A helical surface that mixes acidic, basic and hydrophobic side chains poses a double problem: a binder must cover the nonpolar patches without burying a neighboring charge unpaired. Here the target is a four-helix bundle protein and the binder an antibody Fv. Nothing was measured at the bench, and all structures and effects below are computational predictions.

Target: MIRHSRAYAIAKAEVTYLTEFRKSKKAILFASAIGNTVADKENYAYGHPEYVKLLKDLEKAVVEAERLKWMLTAAQARIDIYRTQEASNRALDRNTQ

Starting design: VH: EVQLVESGGGLVQPGGSLRLSCAASEFLLEVFDISWVRQAPGKGLEWVSVIEDGDTIYYADSVKGRFTISRDNSKNTLYLQMNSLRAEDTGVYYCARKFVFYAGYWGQGTLVTVSS VL: DIQMTQSPSSLSASVGDRVTITCQASQDIFMSLNWYQQKPGKAPKLLIFDRSSLATGVPSRFSASGSGTDFTFTISSLQPEDIATYYCHQDLFTLYTFGQGTRLEIK

Computed backbone of the complex, before any changes:
């Protein structure tokens, strides 16, 4: 539980960082673009190999963060099942005594 | 903590074979691009092989046809099968996850010695 | 394959000196260059990624600049703990190529 919580926090921070870094990268590429129109500069930035690479890295980070989120959700569900079973066992014991 | 741990290094004769393992904890190997990088004694770093998340594989020309990278997703473990080993393959072998955040992730390395 | 050439191969400097290492790519890699530090017997440590971004916990005396094919790494005031071998590294195109390294020593 604790190890997955820390891993999830790190993964979520990674998604947050890459999301902001993507915006920074786009702005830098836009500013360095050769062209006269906003559309030309945006096409340069969005098609740039570095922008495409960053999108792929962000996708990977999102996949890992979502995987860890699901693992934490499943672990909590197991804890809740155990607590319910213990409450039921205690209730049964009281009724038989 | 994200960790990569290499194992399987050792002494082997020229022409022999060896299989290296890299076990990952706290992340799924199949999600990321994972590489083998080696370093001969007193020399620089050399990228050996990479397996990408879509299972596309690349090899350095110096090892192509002799080394095979693979991944066992059920064990979250990366492998490097090294065949037809040569003296120039001697070195420390690291597995590494491509950096996408504050720090790159590298194992401690495992030593491979190819010697008569 | 992209070739990465570092200069110089080795360097001696005094504590407090400004240290500069250069790296040249055989093809345009835009700003996709990283810098690693490696101390003897240790795995490489990422110092700088995406040309100029500092990795977590890296002191501000480390910096880098450049783009395209010509890149520069700088230590503004050399400290004793900076003795290491430094590598440039491109990660835009496979294979992800390293420079041959620059060994930095204290005079």
């Amino acid at each position: 539980m604790i190890r997955h919580s820390r891993a999830y926090a790190i993964a979520k921070a990674e998604v947050t960082y890459l999301t902001e870094f993507r915006k920074s990268k786009k702005a830098i590429l836009f500013a360095s673009a050769i062209g006269n129109t906003v559309a030309d500069k945006e096409n340069y930035a969005y098609g740039h190999p570095e922008y495409v690479k960053l999108l792929k890295d962000l996708e990977k980070a999102v996949v890992e963060a979502e995987r860890l989120k699901w693992m934490l959700t499943a672990a909590q569900a197991r804890i809740d099942i155990y607590r319910t079973q213990e409450a039921s066992n205690r209730a049964l014991d009281r009724n038989t005594q | 903590e994200v960790q990569l741990v290499e194992s399987g290094g050792g002494l082997v004769q020229p022409g022999g074979s060896l299989r290296l393992s890299c076990a990952a904890s706290e992340f799924l190997l199949e999600v990321f691009d994972i590489s083998w990088v080696r370093q001969a004694p007193g020399k620089g770093l050399e990228w050996v092989s990479v397996i990408e998340d879509g299972d596309t594989i690349y090899y350095a020309d110096s090892v192509k046809g002799r080394f095979t990278i693979s991944r066992d997703n059920s064990k979250n473990t990366l492998y490097l099968q090294m065949n037809s080993l040569r003296a120039e393959d001697t070195g420390v072998y690291y597995c590494a996850r491509k950096f996408v955040f504050y720090a790159g992730y590298w194992g401690q390395g495992t030593l491979v010695t190819v010697s008569s | 394959d992209i070739q990465m050439t570092q200069s110089p191969s080795s360097l001696s400097a005094s504590v407090g000196d400004r240290v500069t290492i250069t790296c040249q790519a055989s093809q345009d890699i835009f700003m996709s260059l990283n810098w690693y530090q490696q101390k003897p017997g240790k795995a490489p440590k990422l110092l700088i990624f995406d040309r100029s971004s500092l990795a977590t916990g890296v002191p501000s005396r480390f910096s880098a600049s450049g783009s395209g094919t010509d890149f520069t790494f700088t230590i503004s005031s050399l400290q004793p703990e900076d003795i290491a071998t430094y590598y440039c590294h491109q990660d835009l195109f496979t294979l992800y190529t390293f420079g041959q390294g620059t060994r930095l020593e204290i005079k």

Residues are numbered sequentially along each chain, not by an antibody convention. Each variant is built on and compared with the incumbent, the best design so far.

## Heavy-chain Glu26Val

Glu26, in CDR-H1, only grazes target Arg3, His4, Ala7 and Glu64. With valine, computed binding goes up, and the mutation is kept. The backbone now hydrogen-bonds to target Arg67, although light-chain Phe30 leaves target Pro49. Removing a charge with no firm partner may let the loop settle.

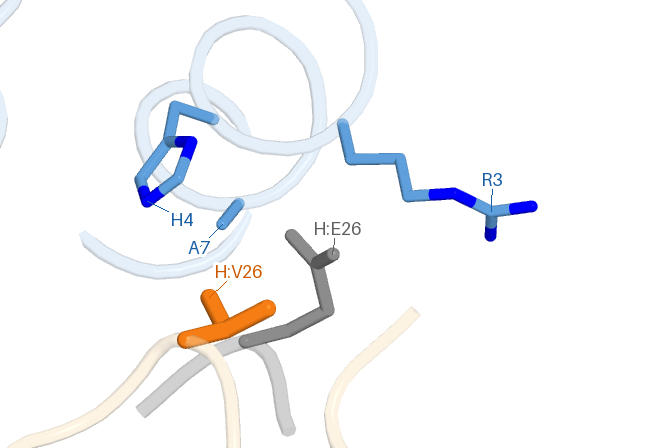
Heavy-chain Glu26Val near target Arg3, His4 and Ala7, with the old side chain gray, the new orange and target residues blue. These views use one predicted model apiece and draw its polar contacts as dashes; some don't hold up in repeat predictions, and the text doesn't count them.

## Heavy-chain Phe32Tyr and Tyr102Phe

Phe32 in CDR-H1 rests against target Lys60 and Glu64, and Tyr102 in CDR-H3 against Ile10. The variant scores below the incumbent. Tyr32 keeps both partners, Phe102 adds target Ala13 and Glu14, and heavy-chain Val100 reaches target Asp57, so the contacts do not explain the decline.

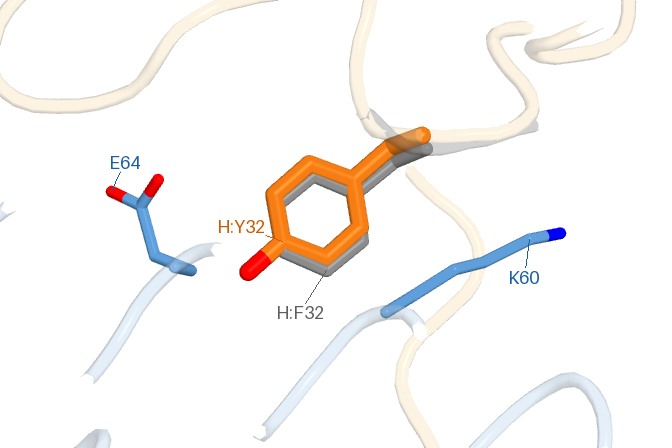
Heavy-chain Phe32Tyr with target Lys60 and Glu64.

## Heavy-chain Glu30Asp

Glu30, in CDR-H1, has no stable partner on the target. The predicted effect of shortening it is negative. Aspartate finds no partner either, and heavy-chain Arg97 loses its salt bridge to target Glu14, suggesting an indirect effect.

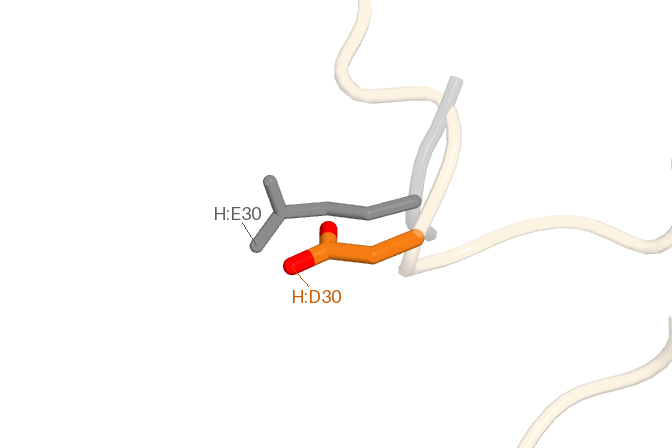
Heavy-chain Glu30Asp, with no target residue close enough to draw.

## Heavy-chain Val100Pro and Tyr102Met

These CDR-H3 residues touch target Tyr17 and Ile10, respectively. Computed binding is essentially unchanged, and the incumbent stays. Pro100 meets target Asp57 and Met102 meets Glu14. Heavy-chain Arg97 again loses its salt bridge, so that loss need not be costly.

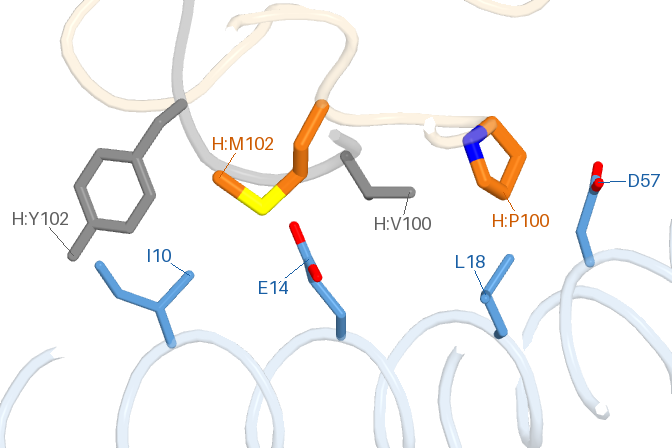
Heavy-chain Val100Pro and Tyr102Met with target Ile10, Glu14, Leu18 and Asp57, the old binder overlaid on the new pose.

## Light-chain Asp50Glu and Phe93Arg

Asp50 in CDR-L2 lies against target Phe21 and pairs with Lys53, while Phe93 in CDR-L3 makes no lasting contact. The variant is expected to be a weaker binder. It cannot be placed reliably on the target, and either mutation could be responsible.

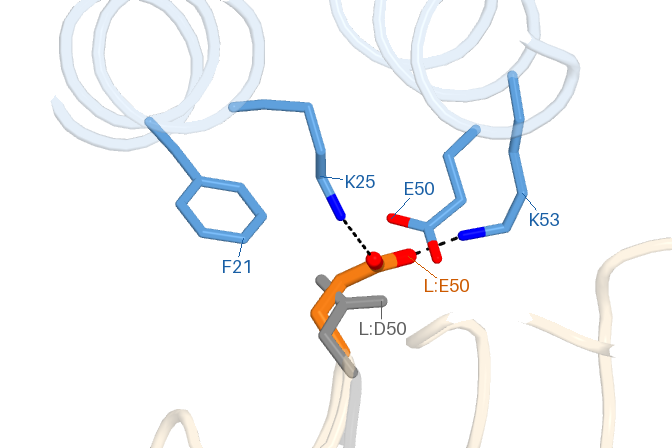
Light-chain Asp50Glu with target Phe21, Lys25, Glu50 and Lys53.

## Light-chain Phe30Leu

The ring of Phe30, in CDR-L1, packs against target His48 and Glu50. With leucine, computed binding goes down sharply, and no dependable pose emerges. Hydrophobicity alone seems insufficient here, and a broad, flat ring may be needed.

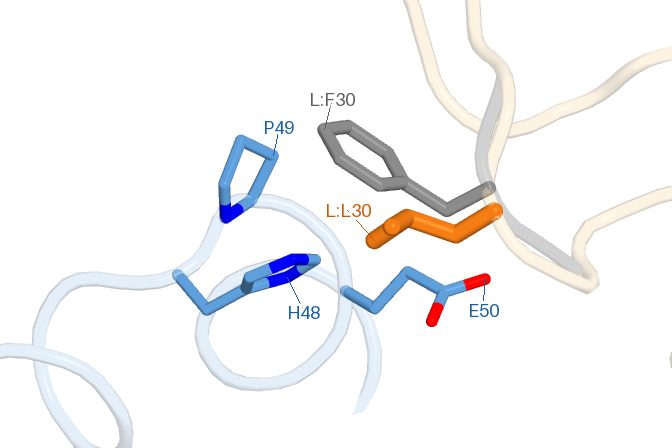
Light-chain Phe30Leu, overlaid on the earlier pose, with target His48, Pro49 and Glu50.

## Heavy-chain Phe27Gly

Phe27 in CDR-H1 merely brushes target Glu64 and Arg67. The glycine variant is predicted to bind more weakly, and its placement is uncertain. The ring may support the loop's shape, which flexible glycine would loosen.

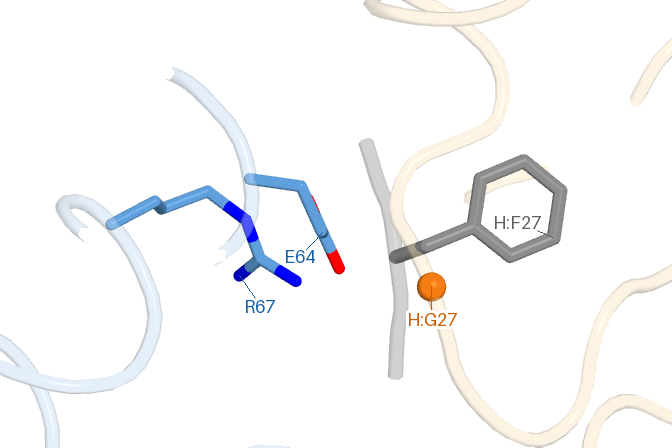
Heavy-chain Phe27Gly with target Glu64 and Arg67.

## Heavy-chain Phe32Gln and light-chain Phe30His

The first phenylalanine contacts target Lys60 and Glu64, the second His48 and Glu50. Together the mutations score below the incumbent and leave the pose unresolved. Both make a nonpolar contact polar, but their effects cannot be separated.

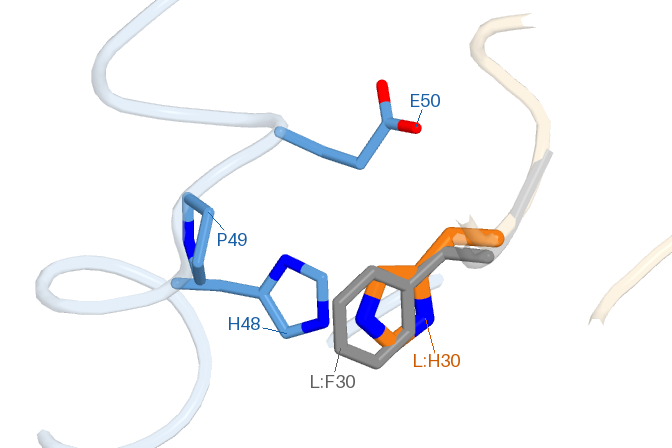
Light-chain Phe30His with target His48, Pro49 and Glu50.

## Heavy-chain Phe27Tyr and Asp53Ser

Phe27 skims target Glu64 and Arg67, while Asp53 in CDR-H2 sits against Lys60. The predicted effect is neutral, and neither mutation is kept. Tyr27 makes the same faint contacts, consistent with a structural role for the ring, and Ser53 hardly reaches Lys60.

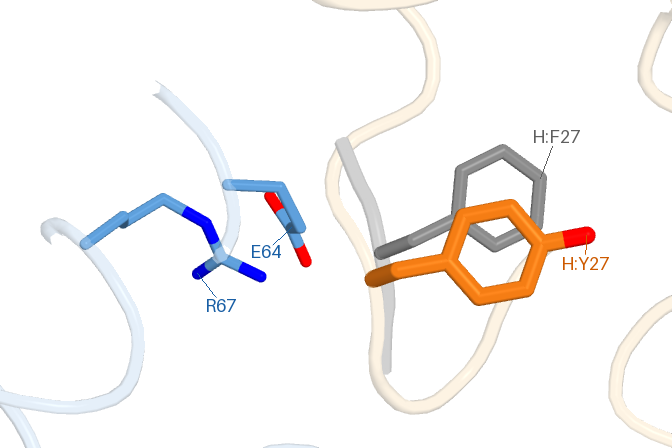
Heavy-chain Phe27Tyr with target Glu64 and Arg67.

## Light-chain Phe93Gly

Phe93 has no persistent contact with the target. With glycine there, the design is expected to be a weaker binder, and its pose is unreliable. Contacts offer no explanation, though the ring may brace CDR-L3.

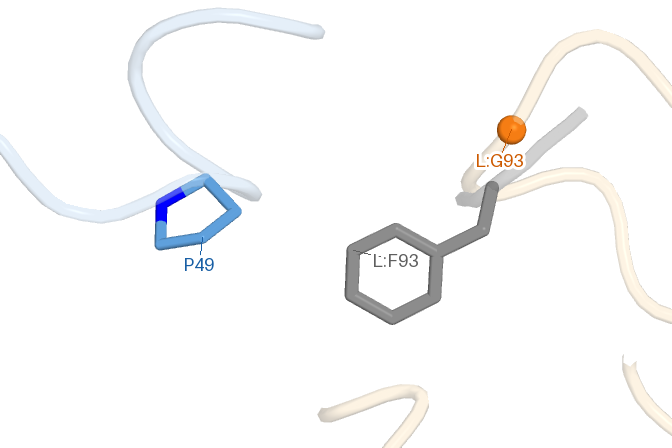
Light-chain Phe93Gly near target Pro49.

## Heavy-chain Val31Leu

Val31 in CDR-H1 nestles against target Lys60 and Val63. Computed binding goes down with leucine. The longer side chain keeps Val63 but loses Lys60, suggesting that compact valine fits better.

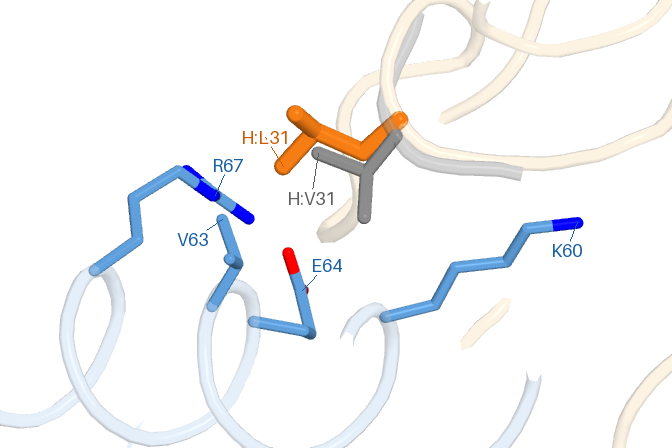
Heavy-chain Val31Leu with target Lys60, Val63, Glu64 and Arg67.

## Heavy-chain Phe32Trp and light-chain Asp91Gly

Phe32 lies on target Lys60 and Glu64, and Asp91 in CDR-L3 forms a salt bridge with Lys53. The variant is predicted to bind more tightly and becomes the incumbent. Trp32 spans target Asp57, Lys60, Ala61 and Glu64 and hydrogen-bonds to Glu64, while Gly91 has no steady partner.

The pose shifts. Heavy-chain Leu28 gains packing with target Glu64 and Leu68 and a backbone hydrogen bond to Glu64, while heavy-chain Val26, Val31 and Val100 release target Arg67, Val63 and Tyr17, respectively. The indole's larger face and NH donor plausibly help, but the gain belongs to the pair of mutations.

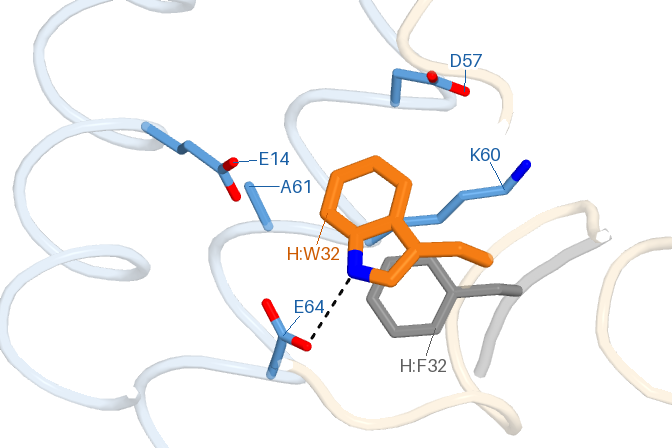
Heavy-chain Phe32Trp with target Glu14, Asp57, Lys60, Ala61 and Glu64.

## Light-chain Phe30Thr

Phe30 now covers target His48 and Pro49. The threonine variant scores far below the incumbent. Thr30 hydrogen-bonds to target Glu50, and some contacts form elsewhere, but heavy-chain Leu28 loses target Leu68 and Met71, and heavy-chain Glu30 loses a salt bridge to Arg67. As with leucine, losing the ring seems to unsettle the wider interface.

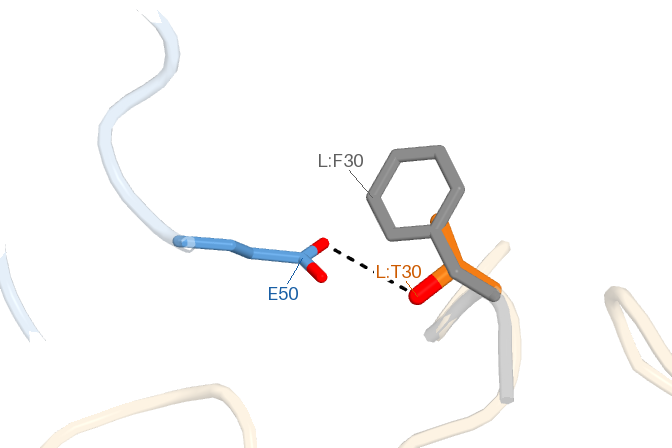
Light-chain Phe30Thr with target Glu50, the old binder overlaid on the new pose.

## Heavy-chain Val100Lys and light-chain Met31His

Val100 contacts target Leu54 and Asp57, with a backbone hydrogen bond to the latter. Met31 in CDR-L1 touches target Ile28, and its backbone bonds to Glu50. The predicted effect is strongly negative. Lys100 turns to a salt bridge with target Glu14, His31 keeps only the backbone bond, and heavy-chain Trp32 leaves Asp57. Lost hydrophobic packing at either site may outweigh the new ion pair.

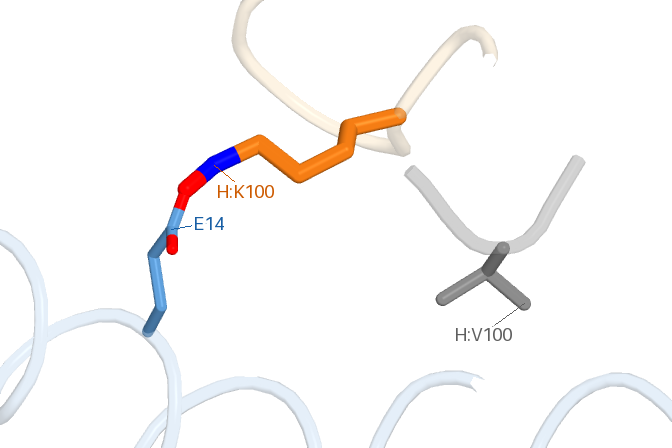
Heavy-chain Val100Lys with target Glu14, the old binder overlaid on the new pose.

## Heavy-chain Phe101Asn

Phe101 in CDR-H3 packs against target Phe21, Glu50 and Lys53. With asparagine, computed binding goes up, and the mutation is carried forward. Asn101 only grazes Lys53, but heavy-chain Val100 and light-chain Phe49 now reach Phe21, and light-chain Ser32 gains a backbone hydrogen bond to Glu50. Val100 gives up its packing on target Asp57. The bulky ring may have been obstructing its neighbors.

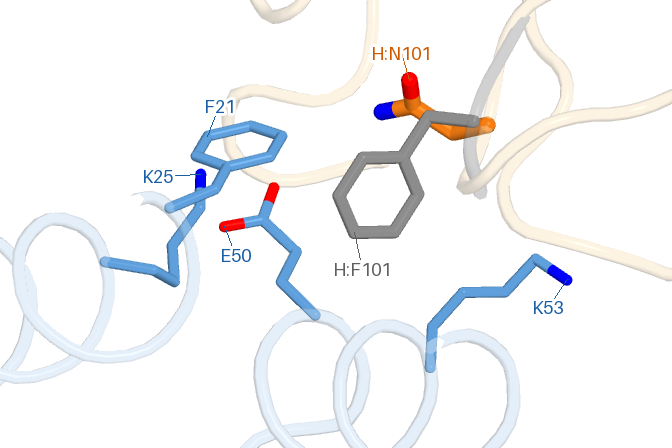
Heavy-chain Phe101Asn with target Phe21, Lys25, Glu50 and Lys53.

## Light-chain Asp50Ser

Asp50 touches target Phe21 and pairs with Lys25, while lying near the like-charged Glu50. The serine variant is expected to be a much weaker binder and has no trustworthy pose. The salt bridge probably outweighs the repulsion. The earlier glutamate keeps the charge, but its accompanying mutation leaves the role of length open.

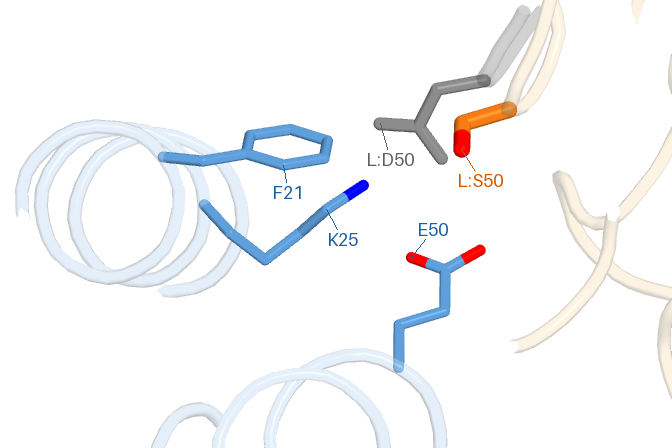
Light-chain Asp50Ser, overlaid on the earlier pose, with target Phe21, Lys25 and Glu50.

## Heavy-chain Val100Leu

Val100 sits against target Phe21 and Leu54, its backbone bonded to Asp57. The variant scores level with the incumbent, which is retained. Leucine keeps these contacts and adds target Leu18, but light-chain Phe49 and Asp50 lose Phe21, so gain and loss may cancel.

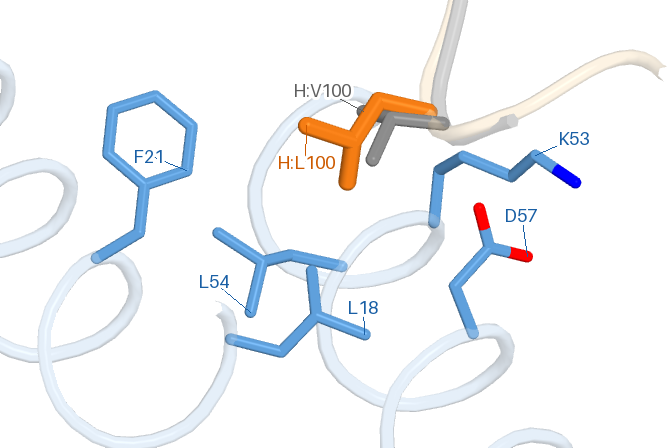
Heavy-chain Val100Leu with target Leu18, Phe21, Lys53, Leu54 and Asp57.

## What the predictions favor

The best design carries heavy-chain Glu26Val, Phe32Trp and Phe101Asn with light-chain Asp91Gly. It is predicted to bind far more tightly than the starting design, with moderate confidence in the modelled interface.

Final design: VH: EVQLVESGGGLVQPGGSLRLSCAASVFLLEVWDISWVRQAPGKGLEWVSVIEDGDTIYYADSVKGRFTISRDNSKNTLYLQMNSLRAEDTGVYYCARKFVNYAGYWGQGTLVTVSS VL: DIQMTQSPSSLSASVGDRVTITCQASQDIFMSLNWYQQKPGKAPKLLIFDRSSLATGVPSRFSASGSGTDFTFTISSLQPEDIATYYCHQGLFTLYTFGQGTRLEIK

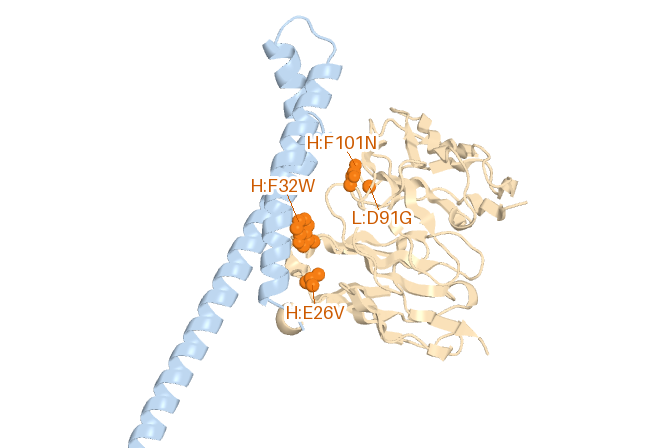
The final complex, with the target pale blue, the binder pale orange and side chains that differ from the start as orange spheres.

On the heavy chain, the predictions favor valine at 26, against target Arg6 and Ile10, and compact valine at 31. Tryptophan at 32, tested only with light-chain Gly91, covers the helix from target Asp57 to Glu64, and Leu28 extends the packing to Leu68 and Met71. The hydrophobic patch around target Phe21 and Leu54 suits valine or leucine at heavy-chain 100, with a small polar neighbor at 101.

On the light chain, the predictions favor phenylalanine at 30, over target His48 and Pro49, and aspartate at 50, facing Lys25. They argue against replacing either, against glycine in place of heavy-chain Phe27 or light-chain Phe93, and against trading nonpolar packing for an isolated polar contact.